# Pairing a minibinder with a thioester hydrolase strand

A tyrosine on a β-strand marks one end of this binding site on a bacterial acyl-CoA thioester hydrolase. No binder here has been made or tested; all structures and binding effects are predictions.

Target sequence: MGEYRAKVRPEWIDYNGHLSEPYYVLVFGDATTALMDRTGIDPEYRQRNDASLYTVEAHVRYLHEVGPDAELVVSTAVLDVGIKKLRLCHEMRAGGELVATEELLCLHVTAGRTSAFPGEIARRLGRHLAPLPDYAGRAIA

Starting binder sequence: MNYAEVFMLLFLYMKENGLDTIDEVYFKFEPVDDDDDDDDDDFYFVLIIRFKGKVARIKFSIIR

Co-folded model of the target and the binder:
């Protein structure tokens, strides 16, 4: 199910009464961590292998403002699993409305170098594959 | 530069230019896109921002 839930905190609200842009990205980051935990790229794996995912490309769309006390639901889909690359997409909803999206390209890194995903991790990532949404793969023209 | 640092630079740019609304942000760290490598030792990333129907493109060079 790749869902992550967070409640908007008062300190995330700007002086206009809306969720400030950096905190959408904070929540997306937590959703990425949740995916990593579910697929075996958890803290133990990372420490044992000196491993991480490095984000090397991102596209964020801010579609609607979010008010205080909102509950955010982030659904995460894997768009592509390469040998050492992972493309994923987060969709953030508040009150059922799509309020933001984030598409990421990440590299699997161990011991300071890009490296192939272990087979079991690649298989678990593949369980989250979903069709490419119509907005994915586009850069800002 | 990591992901959080990219967004810090974004929000500093917004503040310095009087921007209070952003529609889209895109960034890419070079040389992840290997076809764009121009053989220099420099690394950079591209930040593209859409706001109010306008687009700003910014390159940051990472040079020692």

The binder's first strand pairs with the target's strand through backbone hydrogen bonds to Val56, Ala58, Val60 and that tyrosine, Tyr62. The binder's helix rests against target Pro22 and Val25.

## The helix and the paired strand

Problem: Can you say whether changing binder Phe11 to Leu raises predicted binding?

Solution: It does, and this variant becomes the current lead. In the helix, Phe11 contacts target Pro22, while leucine also reaches target Val25. Binder Met8 gains target Tyr23 and Leu26, and binder Leu12 gains Pro22, although binder Tyr3 leaves target Val25. The smaller hydrophobic side chain may let the helix settle closer.

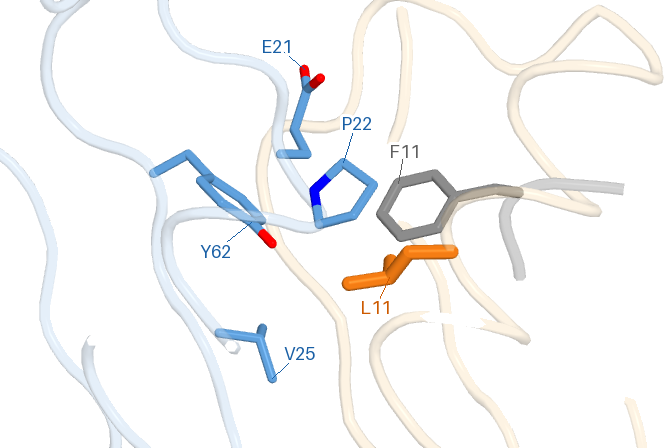
Phe11 to Leu, with the old side chain gray, the new one orange, and target Glu21, Pro22, Val25 and Tyr62 blue. Each close-up shows one of several predicted models, with close polar atoms joined by dashes; the description keeps to bonds found in a majority of the models.

Problem: Does binder Asp23 to Ala make the design less effective at binding?

Solution: Yes, it is predicted to be far less effective, and the mutation is dropped. Asp23 pairs its backbone with target Tyr62, but the variant has no reliable placement. Alanine offers the same backbone groups, so the aspartate side chain may help shape the start of the strand.

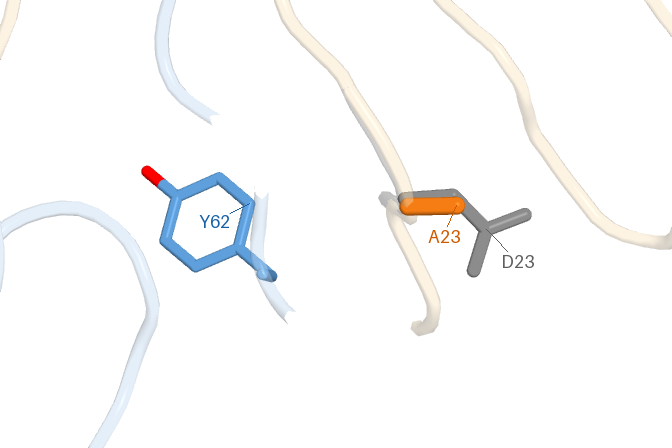
Asp23 to Ala beside target Tyr62.

Problem: Do binder Tyr3 to Lys and Leu12 to His together improve binding, or are they a liability?

Solution: They are a predicted liability, so the current lead stands. Tyr3 rests on target Thr55, whereas lysine only grazes Tyr54 and Thr55. His12 keeps target Pro22 and adds Tyr23, but binder Met8 loses both and binder Lys15 loses Pro22. More polar side chains may unsettle the helix's packing, though neither mutation can be blamed alone.

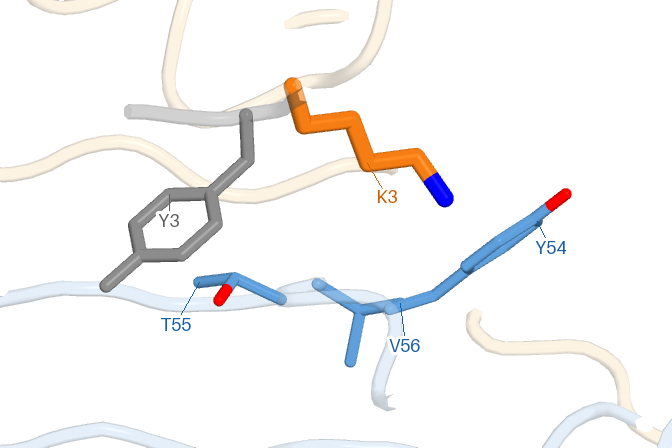
Tyr3 to Lys near target Tyr54, Thr55 and Val56, with the old binder overlaid on the new pose.

Problem: What happens to binding if we change binder Val25 to Leu?

Solution: Predicted binding weakens, and valine stays. The backbone bond to target Val60 survives, and binder Lys15 even gains a salt bridge to target Asp14. These contacts do not explain the decline; perhaps leucine is too bulky for this strand position.

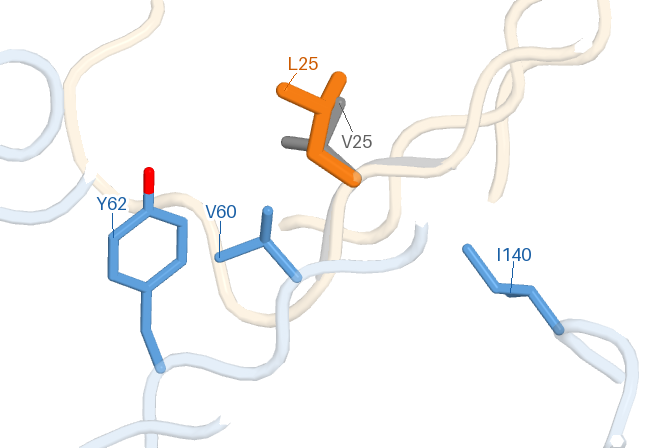
Val25 to Leu among target Val60, Tyr62 and Ile140.

## The helix and the following loop

Problem: Can you say whether binder Leu12 to Pro raises binding?

Solution: It doesn't; it lowers computed binding and is discarded. Leucine lies against target Pro22, while proline makes no lasting contact. Binder Tyr3 and Ala4 gain packing, but Phe7 loses target Val25 and Val60, and binder Met8 loses target Leu26. Proline lacks a backbone amide hydrogen and probably distorts the helix.

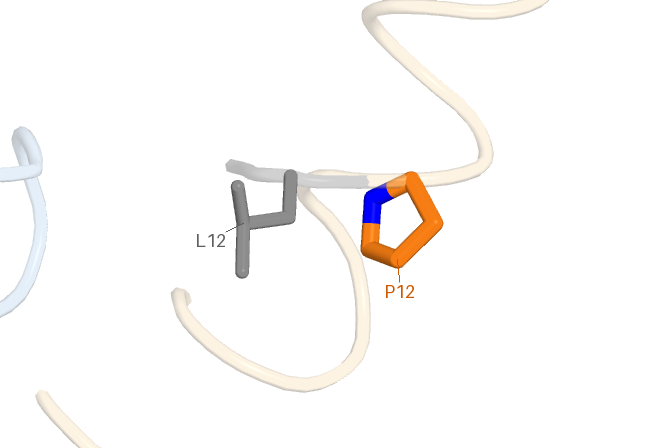
Leu12 to Pro, with the old binder overlaid on the new pose and no target residue near enough to draw.

Problem: Does Asp20 to Val render the binder less effective?

Solution: Yes, less effective in the prediction, so aspartate remains. Either loop residue only brushes target Tyr15 and Glu21, while binder Leu11 loses target Val25 after the change. Valine finds little surface to bury against and may suit the loop's shape less well.

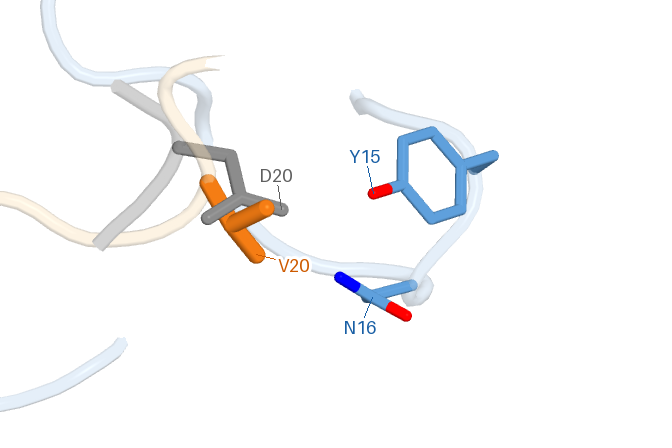
Asp20 to Val near target Tyr15 and Asn16.

## Along the paired strand

Problem: Does binder Glu24 to Met improve binding, or is it a liability?

Solution: It is a severe predicted liability and is not kept. Glu24 hydrogen-bonds to target His59 and lies against Arg61 and Ile140; the variant cannot be positioned with confidence. Methionine has similar length but no carboxylate, which likely matters beside histidine and positively charged arginine.

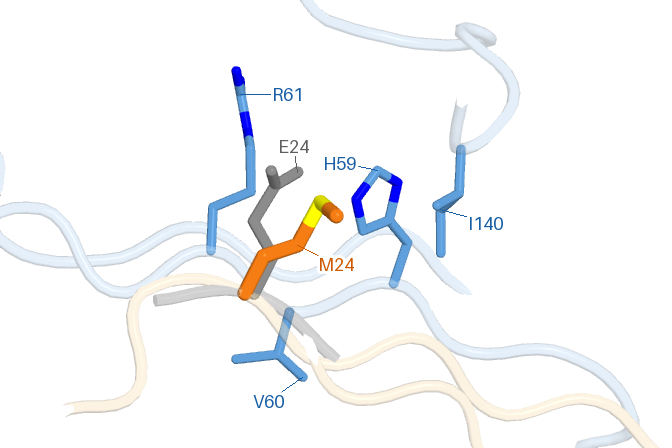
Glu24 to Met with target His59, Val60, Arg61 and Ile140.

Problem: What happens to binding if we go with binder Val25 to Ser?

Solution: Predicted binding improves, making this the current lead. Serine retains the backbone bond to target Val60 and adds packing and a hydrogen bond with Tyr62. Its small, polar side chain seems to suit that spot. Elsewhere, binder Phe7 replaces Phe27 against target Ala58, and binder Met8 replaces Leu11 against target Val25.

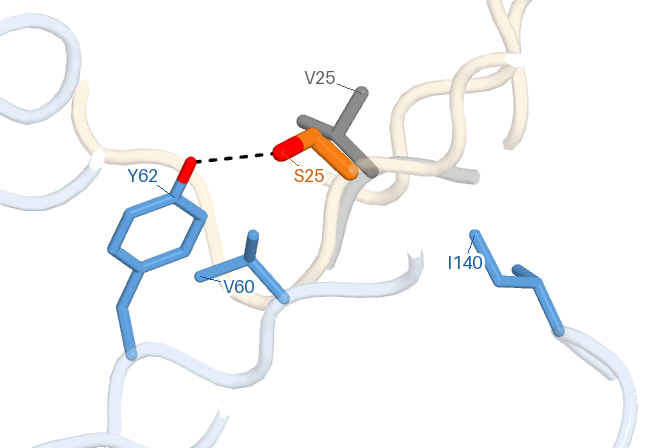
Val25 to Ser among target Val60, Tyr62 and Ile140.

Problem: Can you say whether binder Thr21 to Gly plus Phe29 to Val raises binding?

Solution: It does in the model, and both join the current lead. Glycine gives up a faint loop contact with target Glu21. Valine, a good strand former, preserves phenylalanine's backbone bond and packing with target Val56. Some contacts lapse, but binder Val32 reaches target Leu107, and binder Lys15 and Asp35 form salt bridges with target Asp14 and Lys84, respectively. The two mutations' contributions cannot be separated.

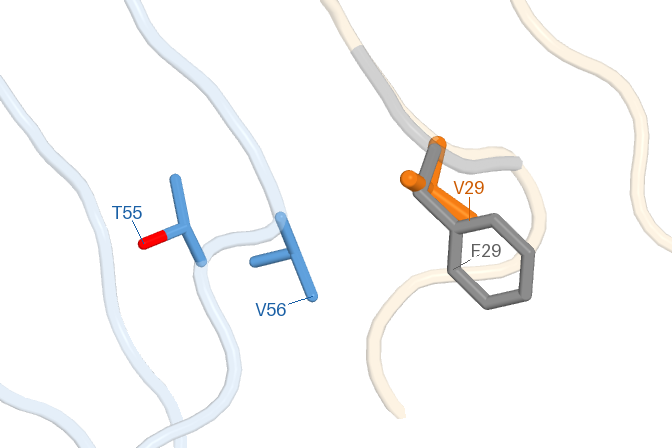
Phe29 to Val beside target Thr55 and Val56.

Problem: Does Ser25 to Glu render the binder less effective?

Solution: Yes, predicted binding falls sharply, and serine stays. Serine bonds with target Val60 and Tyr62, but the glutamate variant has no dependable bound arrangement. Taken with the leucine trial, this suggests limited room, and burying a charge may add to the cost.

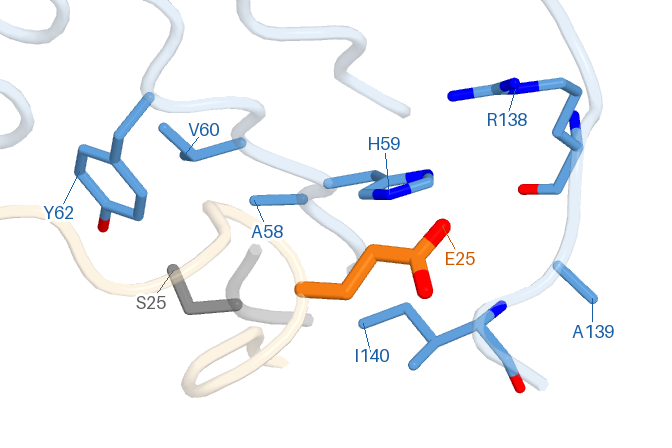
Ser25 to Glu, overlaid on the earlier pose, near target Val60, Tyr62, Arg138 and Ile140.

## The strand's middle and its neighbors

Problem: Does binder Phe27 to Met improve binding, or is it a liability?

Solution: It is a computed liability and is set aside. Both residues pair with the backbone of target Ala58. Farther along, however, binder Val32 loses target Val56 and Leu107, and binder Asp35 loses its salt bridge to target Lys84. The rigid ring may help position the strand and the loop beyond.

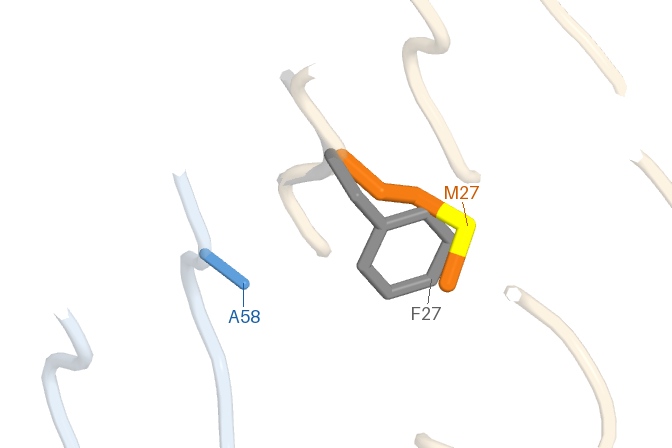
Phe27 to Met opposite target Ala58.

Problem: What happens to binding if we combine binder Phe27 to Met with Ile63 to Lys?

Solution: It is expected to weaken, so neither is kept. The backbone bond to target Ala58 persists, and binder position 63 has no stable target contact either way. Binder Tyr3 gains packing, but Val32 again loses target Leu107, and binder Met1 loses its hydrogen bond to target Tyr54. Phe27 to Met could account for the decline by itself.

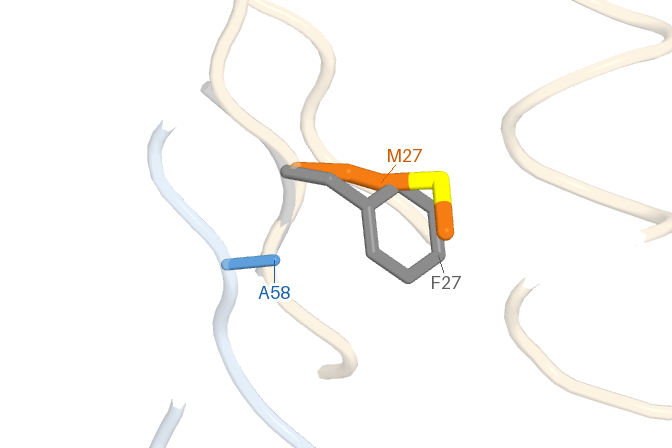
Phe27 to Met beside target Ala58.

Problem: Can you say whether binder Asp23 to Ala with Phe27 to Met raises binding?

Solution: It doesn't; it greatly lowers predicted binding, and the current lead holds. Backbone bonds to target Tyr62 and Ala58 remain, while binder Met1 loses its bond to target Tyr54 and binder Val32 leaves target Val56 and Leu107. Each mutation is also unfavorable alone, so intact backbone pairing appears insufficient.

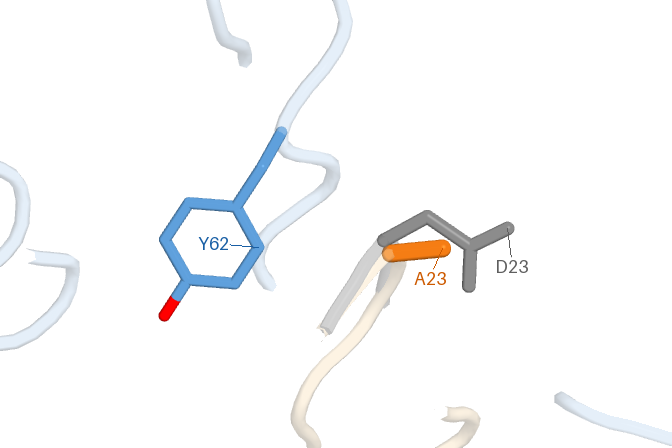
Asp23 to Ala opposite target Tyr62.

Problem: Do Tyr26 to Thr and Phe27 to Met render the binder less effective?

Solution: Yes, far less effective by prediction, and both are dropped. Tyr26 hydrogen-bonds to target Glu57 and lies across Glu57, His59 and Ile140, while binder Phe27 pairs with target Ala58. The variant's placement is uncertain. The decline exceeds that of Phe27 to Met alone, suggesting threonine is too short to replace tyrosine.

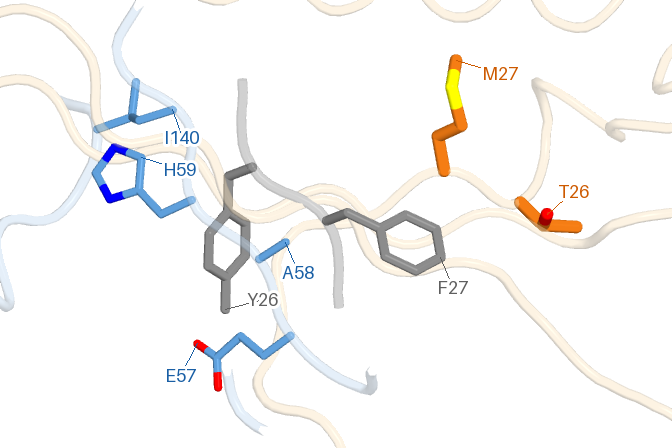
Tyr26 to Thr and Phe27 to Met, overlaid on the earlier pose, with target Glu57, Ala58, His59 and Ile140.

Problem: Does binder Met8 to Ile improve binding, or is it a liability?

Solution: Neither; it is predicted to be roughly neutral, and methionine stays. This helix position keeps target Leu26 and trades Pro22 for target Val25. One hydrophobic contact plausibly compensates for the other.

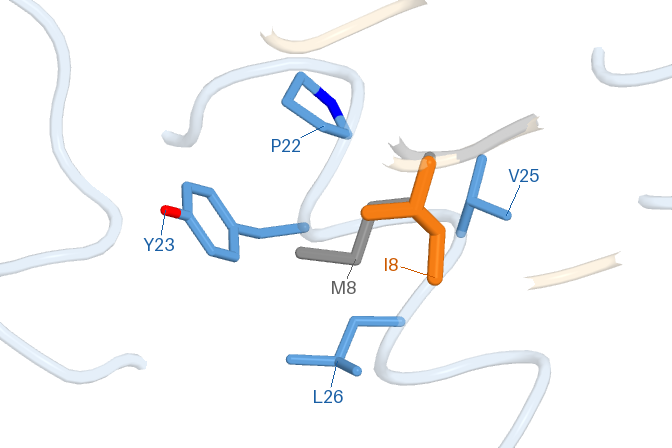
Met8 to Ile with target Pro22, Tyr23, Val25 and Leu26.

Problem: What happens to binding if we go with binder Tyr3 to Ser and Tyr26 to Thr?

Solution: Modeled binding gets much weaker, and neither is adopted. Tyr3 only skims target Tyr54, Thr55 and Val56, whereas Tyr26 engages target Glu57, His59 and Ile140. No trustworthy complex emerges for the variant. Losing Tyr26 is the likelier cause, though no trial isolates it.

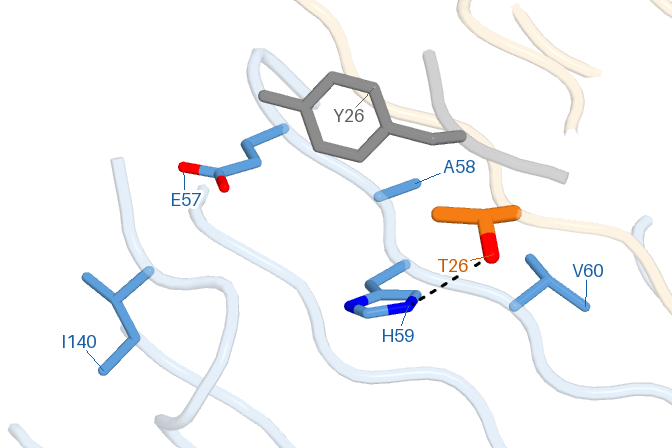
Tyr26 to Thr near target Glu57, His59 and Ile140.

## The whole interface

The best design carries Phe11 to Leu, Thr21 to Gly, Val25 to Ser and Phe29 to Val. Its interface is confidently modeled, and its predicted binding is far better than the starting binder's.

Final binder sequence: MNYAEVFMLLLLYMKENGLDGIDESYFKVEPVDDDDDDDDDDFYFVLIIRFKGKVARIKFSIIR

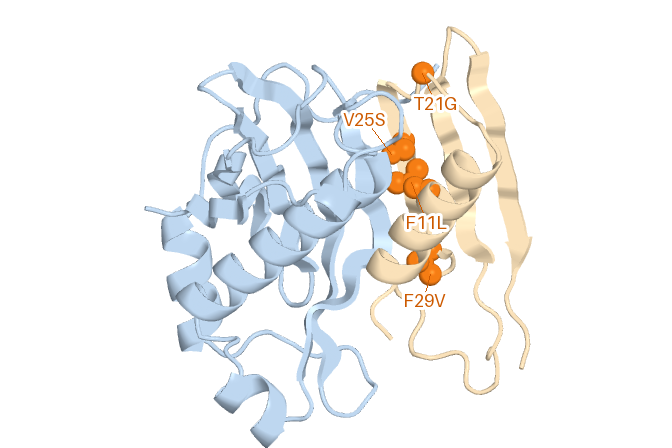
The final complex, with the target pale blue, the binder pale orange and the changed side chains as orange spheres.

The predictions favor a binder strand paired with the target from Val56 to Tyr62. On that binder strand, they prefer aspartate at 23, glutamate at 24 facing target His59, a small hydroxyl side chain at 25 beside target Tyr62, and phenylalanine at 27. Tyrosine at 26 probably matters for covering target Glu57, His59 and Ile140. Binder Gly21 and Val29 are supported only as a pair.

On the binder helix, they favor hydrophobic side chains against target Pro22, Val25 and Leu26: leucine at 11 and 12, and methionine or isoleucine at 8. Modeled salt bridges flank this core, from binder Lys15 to target Asp14 and Glu21, and from binder Asp33 and Asp35 to target Lys84.

The predictions argue against proline at binder position 12, larger side chains at 25, replacing the rings at 26 and 27, and exchanging the acids at 20, 23 or 24 for nonpolar residues.